Reshaping a minibinder against a Nudix hydrolase domain

The target is a Nudix hydrolase domain-containing protein from the Microgenomates group: MKKVATSAGGIFVKKDKDKIYLLLLKYTYIRGLGFLKGHIEKDETTEQAAIREIKEEAGLEDVKIVKKIGKVVRNTVEKNGEEVTKTIHLFLMSTSEFNHQQSEEEYDWFEYELAISRMAYKEDAEFLRKIRKNILELK

The starting binder is a helical protein of 83 residues: MTIREYADEANRLLDESLPAHAEEIVALAEEALELVAEAVENPEKYQRELDVALEENDDGGDILSQAVSFFENIRDVAEEAAQ

Predicted starting complex, target first:
Amino acid sequence: MKKVATSAGGIFVKKDKDKIYLLLLKYTYIRGLGFLKGHIEKDETTEQAAIREIKEEAGLEDVKIVKKIGKVVRNTVEKNGEEVTKTIHLFLMSTSEFNHQQSEEEYDWFEYELAISRMAYKEDAEFLRKIRKNILELK
Amino acid sequence: MTIREYADEANRLLDESLPAHAEEIVALAEEALELVAEAVENPEKYQRELDVALEENDDGGDILSQAVSFFENIRDVAEEAAQ
Repeated sequence: MKKVATSAGGIFVKKDKDKIYLLLLKYTYIRGLGFLKGHIEKDETTEQAAIREIKEEAGLEDVKIVKKIGKVVRNTVEKNGEEVTKTIHLFLMSTSEFNHQQSEEEYDWFEYELAISRMAYKEDAEFLRKIRKNILELK
Repeated sequence: MTIREYADEANRLLDESLPAHAEEIVALAEEALELVAEAVENPEKYQRELDVALEENDDGGDILSQAVSFFENIRDVAEEAAQ
């Protein structure tokens, strides 16, 4: 019997000179990178959960969805032997609040190609490769 | 070296230059994967490190599973860069 865990989150993009940066979570032990996300609560849509989680994790009040960009599905086995299918719905987002944003201990901006190499999960790295057109087309 | 120390060194080399350090990153990742496999088989031997990892890891998943995914990804990326 497989358990299912469903999360929602978002990706912010900024361009600085000729480079593209993504706002990503820094995992604390392995220090790989991940998406800002969290579990979907009862009676929430995926969009509502994504906005709520981003406001909480990034400390933002003004968060808007630009578009849904897809989902990542990962299969893991937890310590108790339980198989878990994790689904993460991801949105491109915008905010007016990134005026001179400083790095935080839990997340920071990473250059796009470096980010792909540092993702903690292979499925997340592949998702970043897959959405390259979406990232390059944003303003 | 601990699992964390392997990850820190791999990230340091990656941040400096993937192409310049590709072979070293592959070697580090392979050593780390052997350590992770031993930790899976002998969790009591690594209990202190695993307890710290549980407190720090907020993804909700198994830290050893995350470590495998991380080191496999960086090994694969580095192997391609070494071509």

The site combines the target's Tyr27 to Gly32, a strand and loop around Thr76 to Lys79, and a largely helical stretch including Ser117, Arg118 and Lys122. The binder meets it with its first, third and fourth helices and the loop before the fourth. Every structure and outcome here is computed by prediction, with no assay behind it. Each round alters the current lead, initially the starting binder, and its changes are kept only if they improve on it.

In round 1, do glutamine in place of Asn11 and serine in place of Asn73 raise affinity?

Result: No, predicted affinity falls sharply. The binder's Asn11 originally hydrogen-bonds to the target's Arg118 and Arg31 backbone, and its Asn73 to the target's Ser117 backbone. The variant yields no reliable bound structure, so neither change can be singled out.

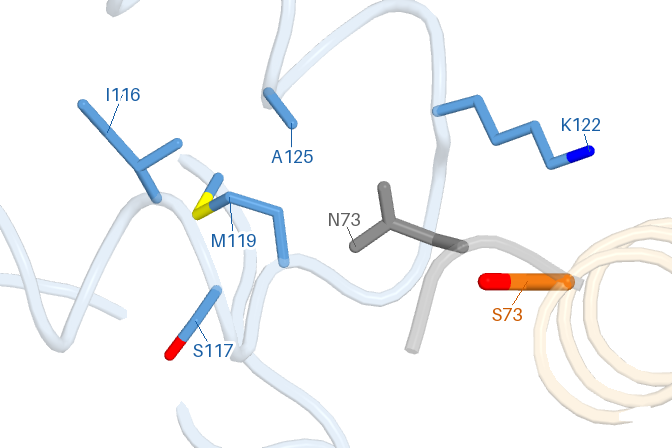
Serine in place of Asn73 near the target's Ser117 and Lys122, with the old side chain gray, the new one orange and target residues blue. Throughout, dashed lines are the polar contacts of just the one model drawn; some don't hold up in repeat predictions, and the text doesn't count them.

In round 2, does glutamate in place of Asp76 damage binding?

Result: It doesn't; predicted binding is stable. Neither acid keeps a steady hold on the target from this fourth-helix position, so the extra length seems to add nothing.

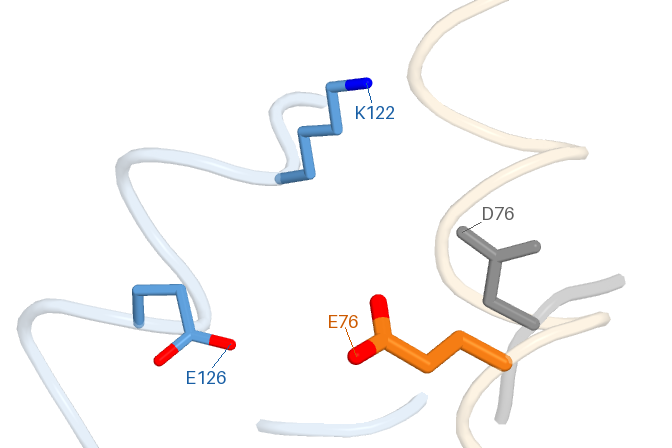
Glutamate in place of Asp76, with the target's Lys122 and Glu126.

In round 3, does the variant with glycine in place of Asn73 bind more tightly than the current lead?

Result: No, it is predicted to bind less tightly. Glycine only grazes the target's Ser117, giving up asparagine's hydrogen bond there and its packing on Lys122. Glycine's flexibility may also unsettle the helix.

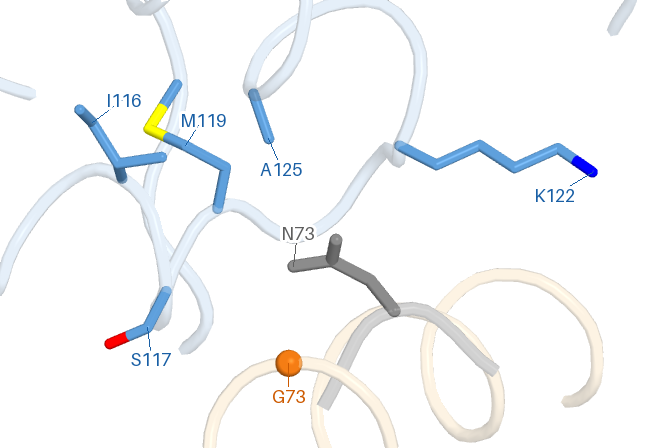
Glycine in place of Asn73, with the target's Ser117 and Lys122.

In round 4, is serine in place of Asn73, on its own, a gain for affinity?

Result: No, it reduces predicted affinity. Serine still rests against the target's Lys122 but loses the bond to Ser117. Like glycine, it is probably too short to do the amide's job.

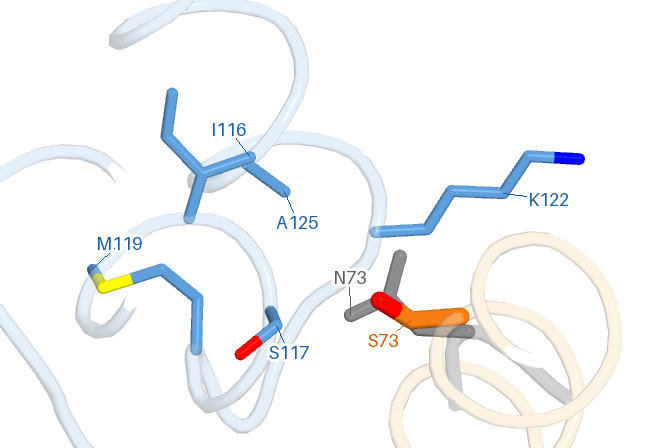
Serine in place of Asn73, with the target's Ser117 and Lys122.

In round 5, does methionine in place of Ile63 harm binding?

Result: It doesn't; predicted binding improves, and this becomes the current lead. At the start of the fourth helix, both side chains lie against the target's Tyr29, and flexible methionine may fit the ring better. The binder also gains hydrogen bonds from Asn11 to the target's Ile30 backbone and from the Asp59 backbone to the target's Lys86.

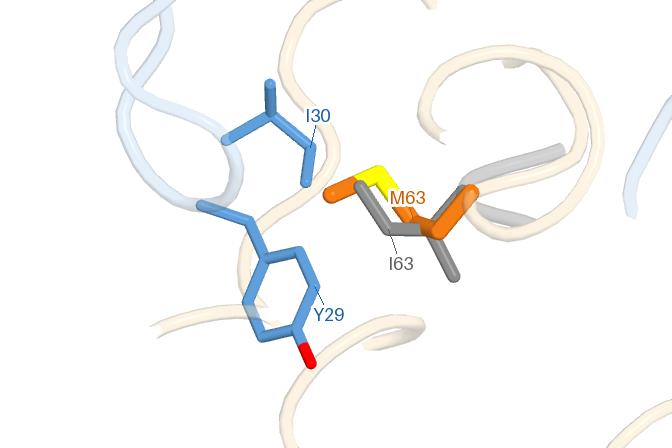
Methionine in place of Ile63, with the target's Tyr29 and Ile30.

In round 6, do methionine in place of Arg4 and glycine in place of Ala53 tighten binding?

Result: No, the modelled binding is weaker. Methionine still meets the target's Tyr29 and avoids arginine's like charge beside Arg31, but forfeits a hydrogen bond to the Thr28 backbone. Glycine loses most of alanine's packing on Tyr29. Either loss could be responsible.

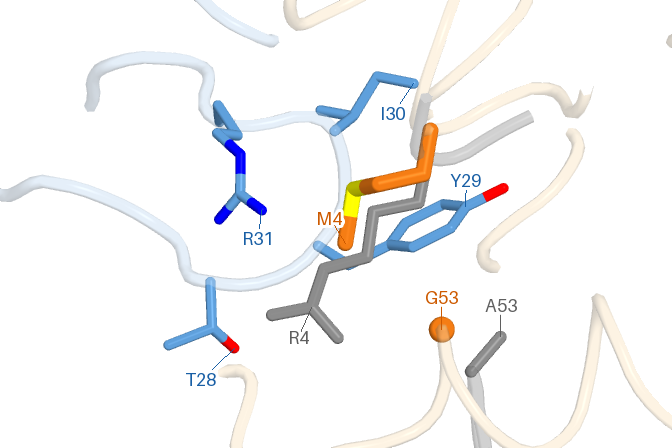
Methionine in place of Arg4 and glycine in place of Ala53, with the target's Thr28, Tyr29 and Arg31.

In round 7, is affinity raised by aspartate in place of Glu49 and tyrosine in place of Leu54?

Result: No, computed affinity drops. On the third helix, the shorter acid loses glutamate's hydrogen bond to the target's Tyr29. Tyrosine leans on the target's Lys79 as leucine does, but without the backbone hydrogen bond. Their effects cannot be separated.

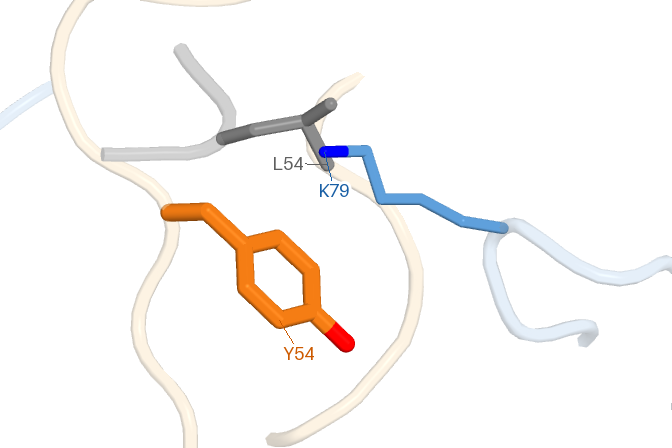
Tyrosine in place of Leu54 by the target's Lys79, with the old binder overlaid on the new pose.

In round 8, does histidine in place of Asn11 damage binding?

Result: It does; predicted binding suffers. Histidine keeps asparagine's bonds to the target's Ile30 backbone and Arg118 and adds contact with Arg31, while the binder's Ser69 loses a bond to the target's Ala120 backbone. These contacts do not clearly explain the decline.

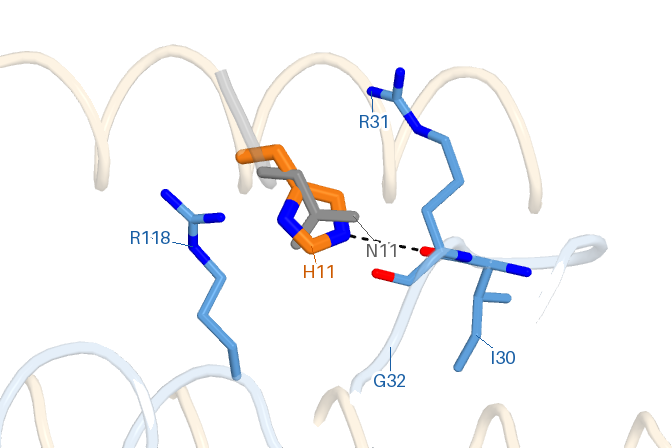
Histidine in place of Asn11, with the target's Ile30, Arg31 and Arg118.

In round 9, does the variant with serine in place of Asp62 and histidine in place of Phe70 bind more tightly?

Result: Yes, it is predicted to, and both changes are kept. Serine, in the loop, gives up a backbone bond to the target's Val77. Histidine retains phenylalanine's packing on the target's Ile30, Arg118 and Ala120, loses that on Gly32, and adds a hydrogen bond to the Met119 backbone. A polar ring plausibly suits this spot, though either change could supply the gain.

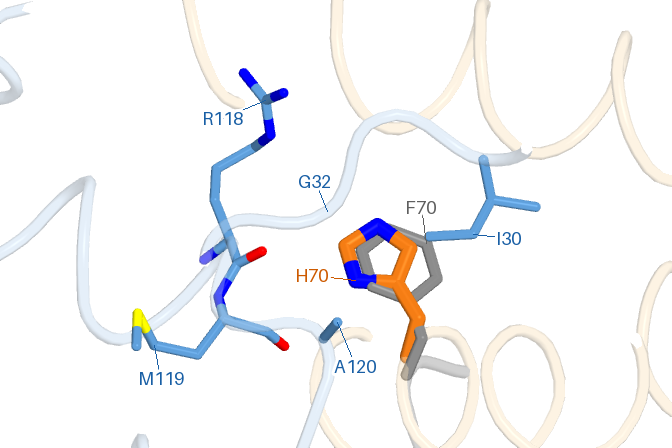
Histidine in place of Phe70, with the target's Ile30, Arg118, Met119 and Ala120.

In round 10, does alanine in place of Leu14 increase affinity?

Result: No, predicted affinity is essentially unchanged. Leucine, on the first helix, rests on the target's Ser117 and Arg118, whereas alanine just brushes Leu114 and Ser117. That packing may be dispensable, or offset by new contacts such as a salt bridge from the binder's Glu72 to the target's Lys122.

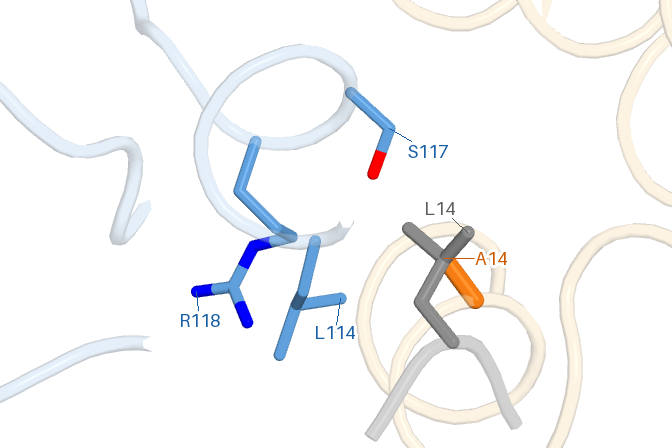
Alanine in place of Leu14, with the target's Leu114, Ser117 and Arg118.

In round 11, do phenylalanine in place of Leu14 and leucine in place of Glu72 hurt binding?

Result: They do; predicted binding suffers badly. Phenylalanine trades contact with the target's Arg118 for Leu114. Glu72 has no steady partner in the current lead, but leucine, which only skims the target's Lys122, rules out a salt bridge. Bulk, lost charge or both may be at fault.

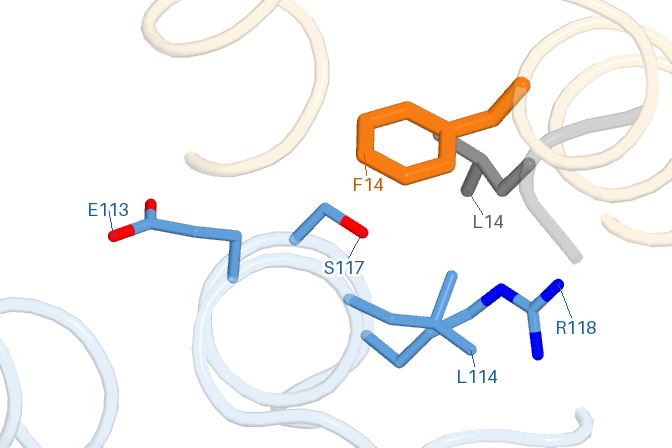
Phenylalanine in place of Leu14, with the target's Leu114, Ser117 and Arg118.

In round 12, does leucine in place of Asp15 give a tighter binder?

Result: No, a weaker one is predicted. Aspartate forms a salt bridge with the target's Arg118, while leucine makes only glancing contact with Leu114. Losing the charge pair is the likely cost.

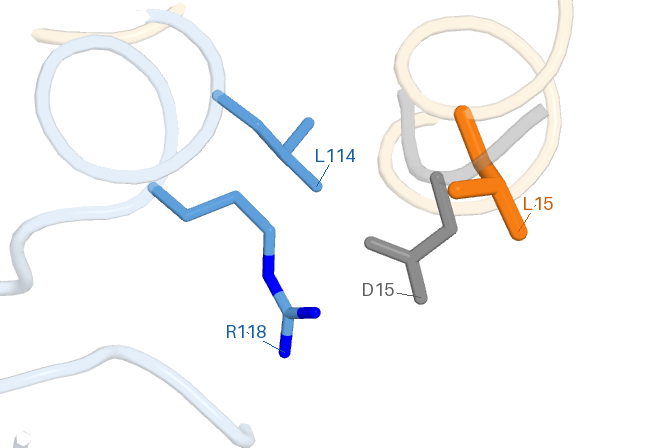
Leucine in place of Asp15, with the target's Leu114 and Arg118.

In round 13, is isoleucine in place of Leu14 a gain for affinity?

Result: No, computed affinity stays about the same. Isoleucine keeps contact with the target's Arg118 and lets go of Ser117, again suggesting that leucine's exact packing is not essential.

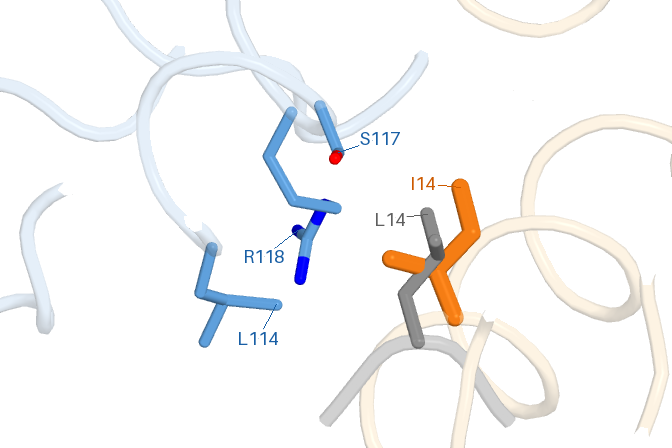
Isoleucine in place of Leu14, with the target's Ser117 and Arg118.

In round 14, do arginine in place of Asn11 and phenylalanine in place of His70 damage binding?

Result: They do; modelled binding is far weaker. Arginine loses the hydrogen bond to the target's Arg118 and puts a positive charge near both it and Arg31. Phenylalanine gives up the bond to the target's Met119 backbone. Repulsion is a plausible cause, but neither change is tested alone.

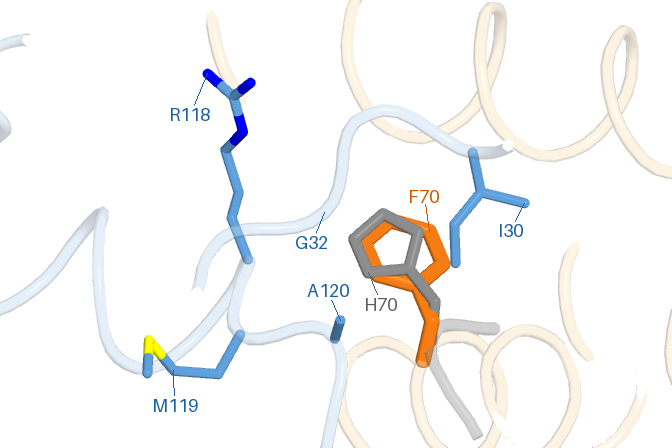
Phenylalanine in place of His70, with the target's Ile30, Arg118, Met119 and Ala120.

In round 15, does the variant with methionine in place of Leu14 bind more tightly?

Result: No, less tightly, by prediction. Methionine touches the same target residues as leucine, Ser117 and Arg118, so the contacts offer little explanation. Since alanine and isoleucine are tolerated, its greater length may be the problem.

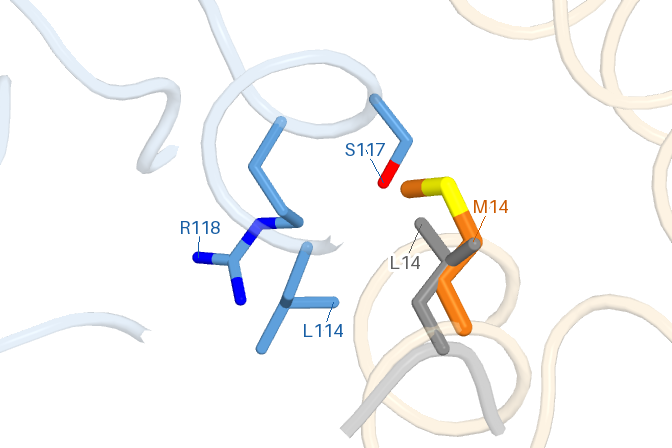
Methionine in place of Leu14, with the target's Ser117 and Arg118.

In round 16, does histidine in place of Asn11 raise the affinity of the current lead?

Result: Yes, predicted affinity improves, and the change is kept. Histidine exchanges asparagine's hydrogen bonds for packing on the target's Arg31 and Arg118, while the binder's Glu72 and Asn73 gain bonds to the target's Lys122 and Ser117. The same change loses in round 8, before the binder has Ser62 and His70, so its value seems to depend on that setting.

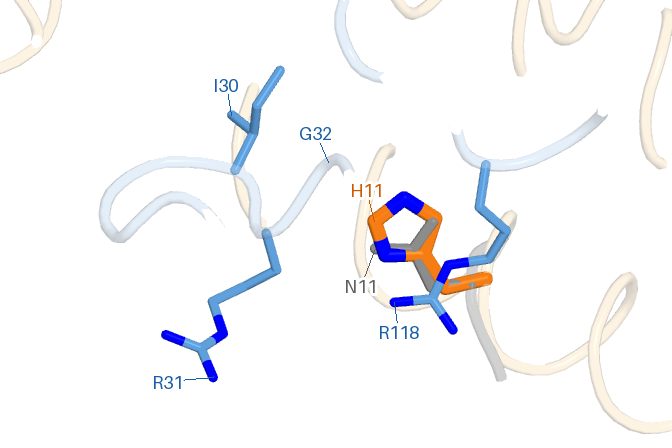
Histidine in place of Asn11, with the target's Ile30, Arg31 and Arg118.

In round 17, does glycine in place of Ser69 harm binding?

Result: It does; computed binding suffers. Serine sits against the target's Tyr121 and hydrogen-bonds to the Lys122 backbone. Glycine does neither, and probably makes the fourth helix less stable too.

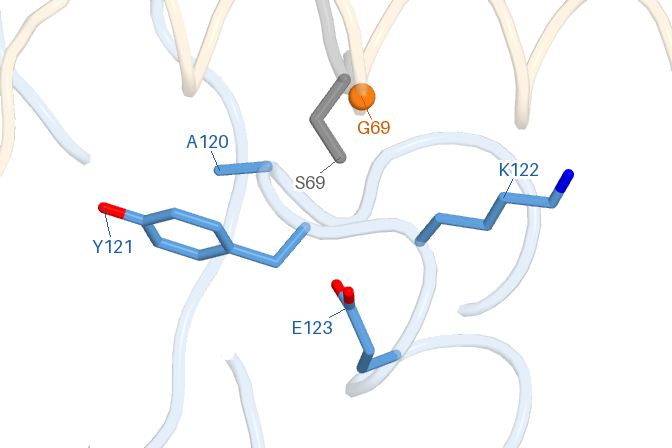
Glycine in place of Ser69, with the target's Ala120, Tyr121 and Lys122.

In round 18, does leucine in place of Ala67 make binding tighter?

Result: No, the variant is predicted to bind about as tightly. Alanine scarcely reaches the target's Ile30, while leucine presses on both Tyr29 and Ile30. The contacts do not show why this brings no gain.

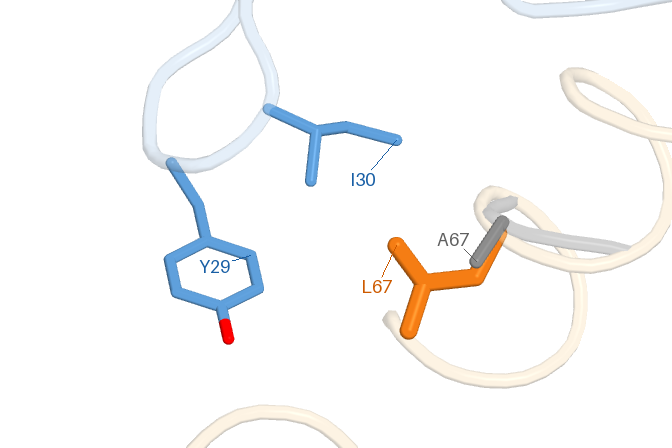
Leucine in place of Ala67, with the target's Tyr29 and Ile30.

In round 19, is phenylalanine in place of Gly61 a gain for affinity?

Result: Yes, predicted affinity improves, and the change is kept. This loop glycine hardly meets the target's Thr76, whereas the ring packs against both Thr76 and Tyr27, probably covering surface left unused. The binder's Glu49 also regains its hydrogen bond to the target's Tyr29.

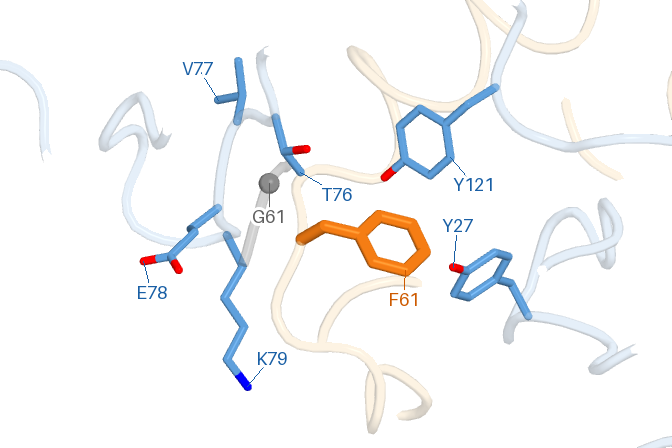
Phenylalanine in place of Gly61, with the target's Tyr27 and Thr76.

That variant is the best overall, carrying His11, Phe61, Ser62, Met63 and His70. Its modelled interface is confident, and it is predicted to bind far better than the starting design: MTIREYADEAHRLLDESLPAHAEEIVALAEEALELVAEAVENPEKYQRELDVALEENDDGFSMLSQAVSHFENIRDVAEEAAQ

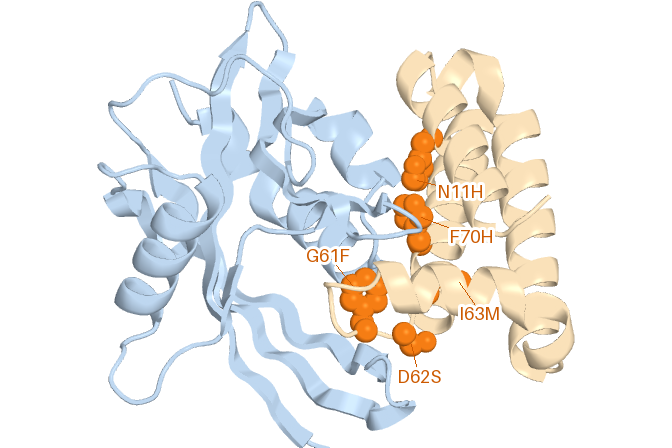
The final complex, with the target pale blue, the binder pale orange and the side chains that differ from the start as orange spheres.

So what does this target want? The predictions favor covering its Tyr27, Tyr29 and Ile30 with nonpolar side chains, notably an aromatic ring at binder position 61 and methionine at 63. The binder's Arg4, Glu49 and Ala53 also engage the target's Tyr29, and paired changes disturbing them fare poorly.

Along the target's Ser117 to Lys122, the predictions favor polar partners: an acid at binder position 15 for Arg118, and serine at 69 and asparagine at 73 for the backbone. They also favor histidine at 70, introduced together with Ser62, and histidine at 11 once those two are present. Position 14 accepts alanine, isoleucine or leucine. They disfavor methionine there and trimming positions 69 or 73, and, on the weaker evidence of paired changes, phenylalanine at 14 with loss of the acid at 72, or a positive charge at 11 facing the target's arginines.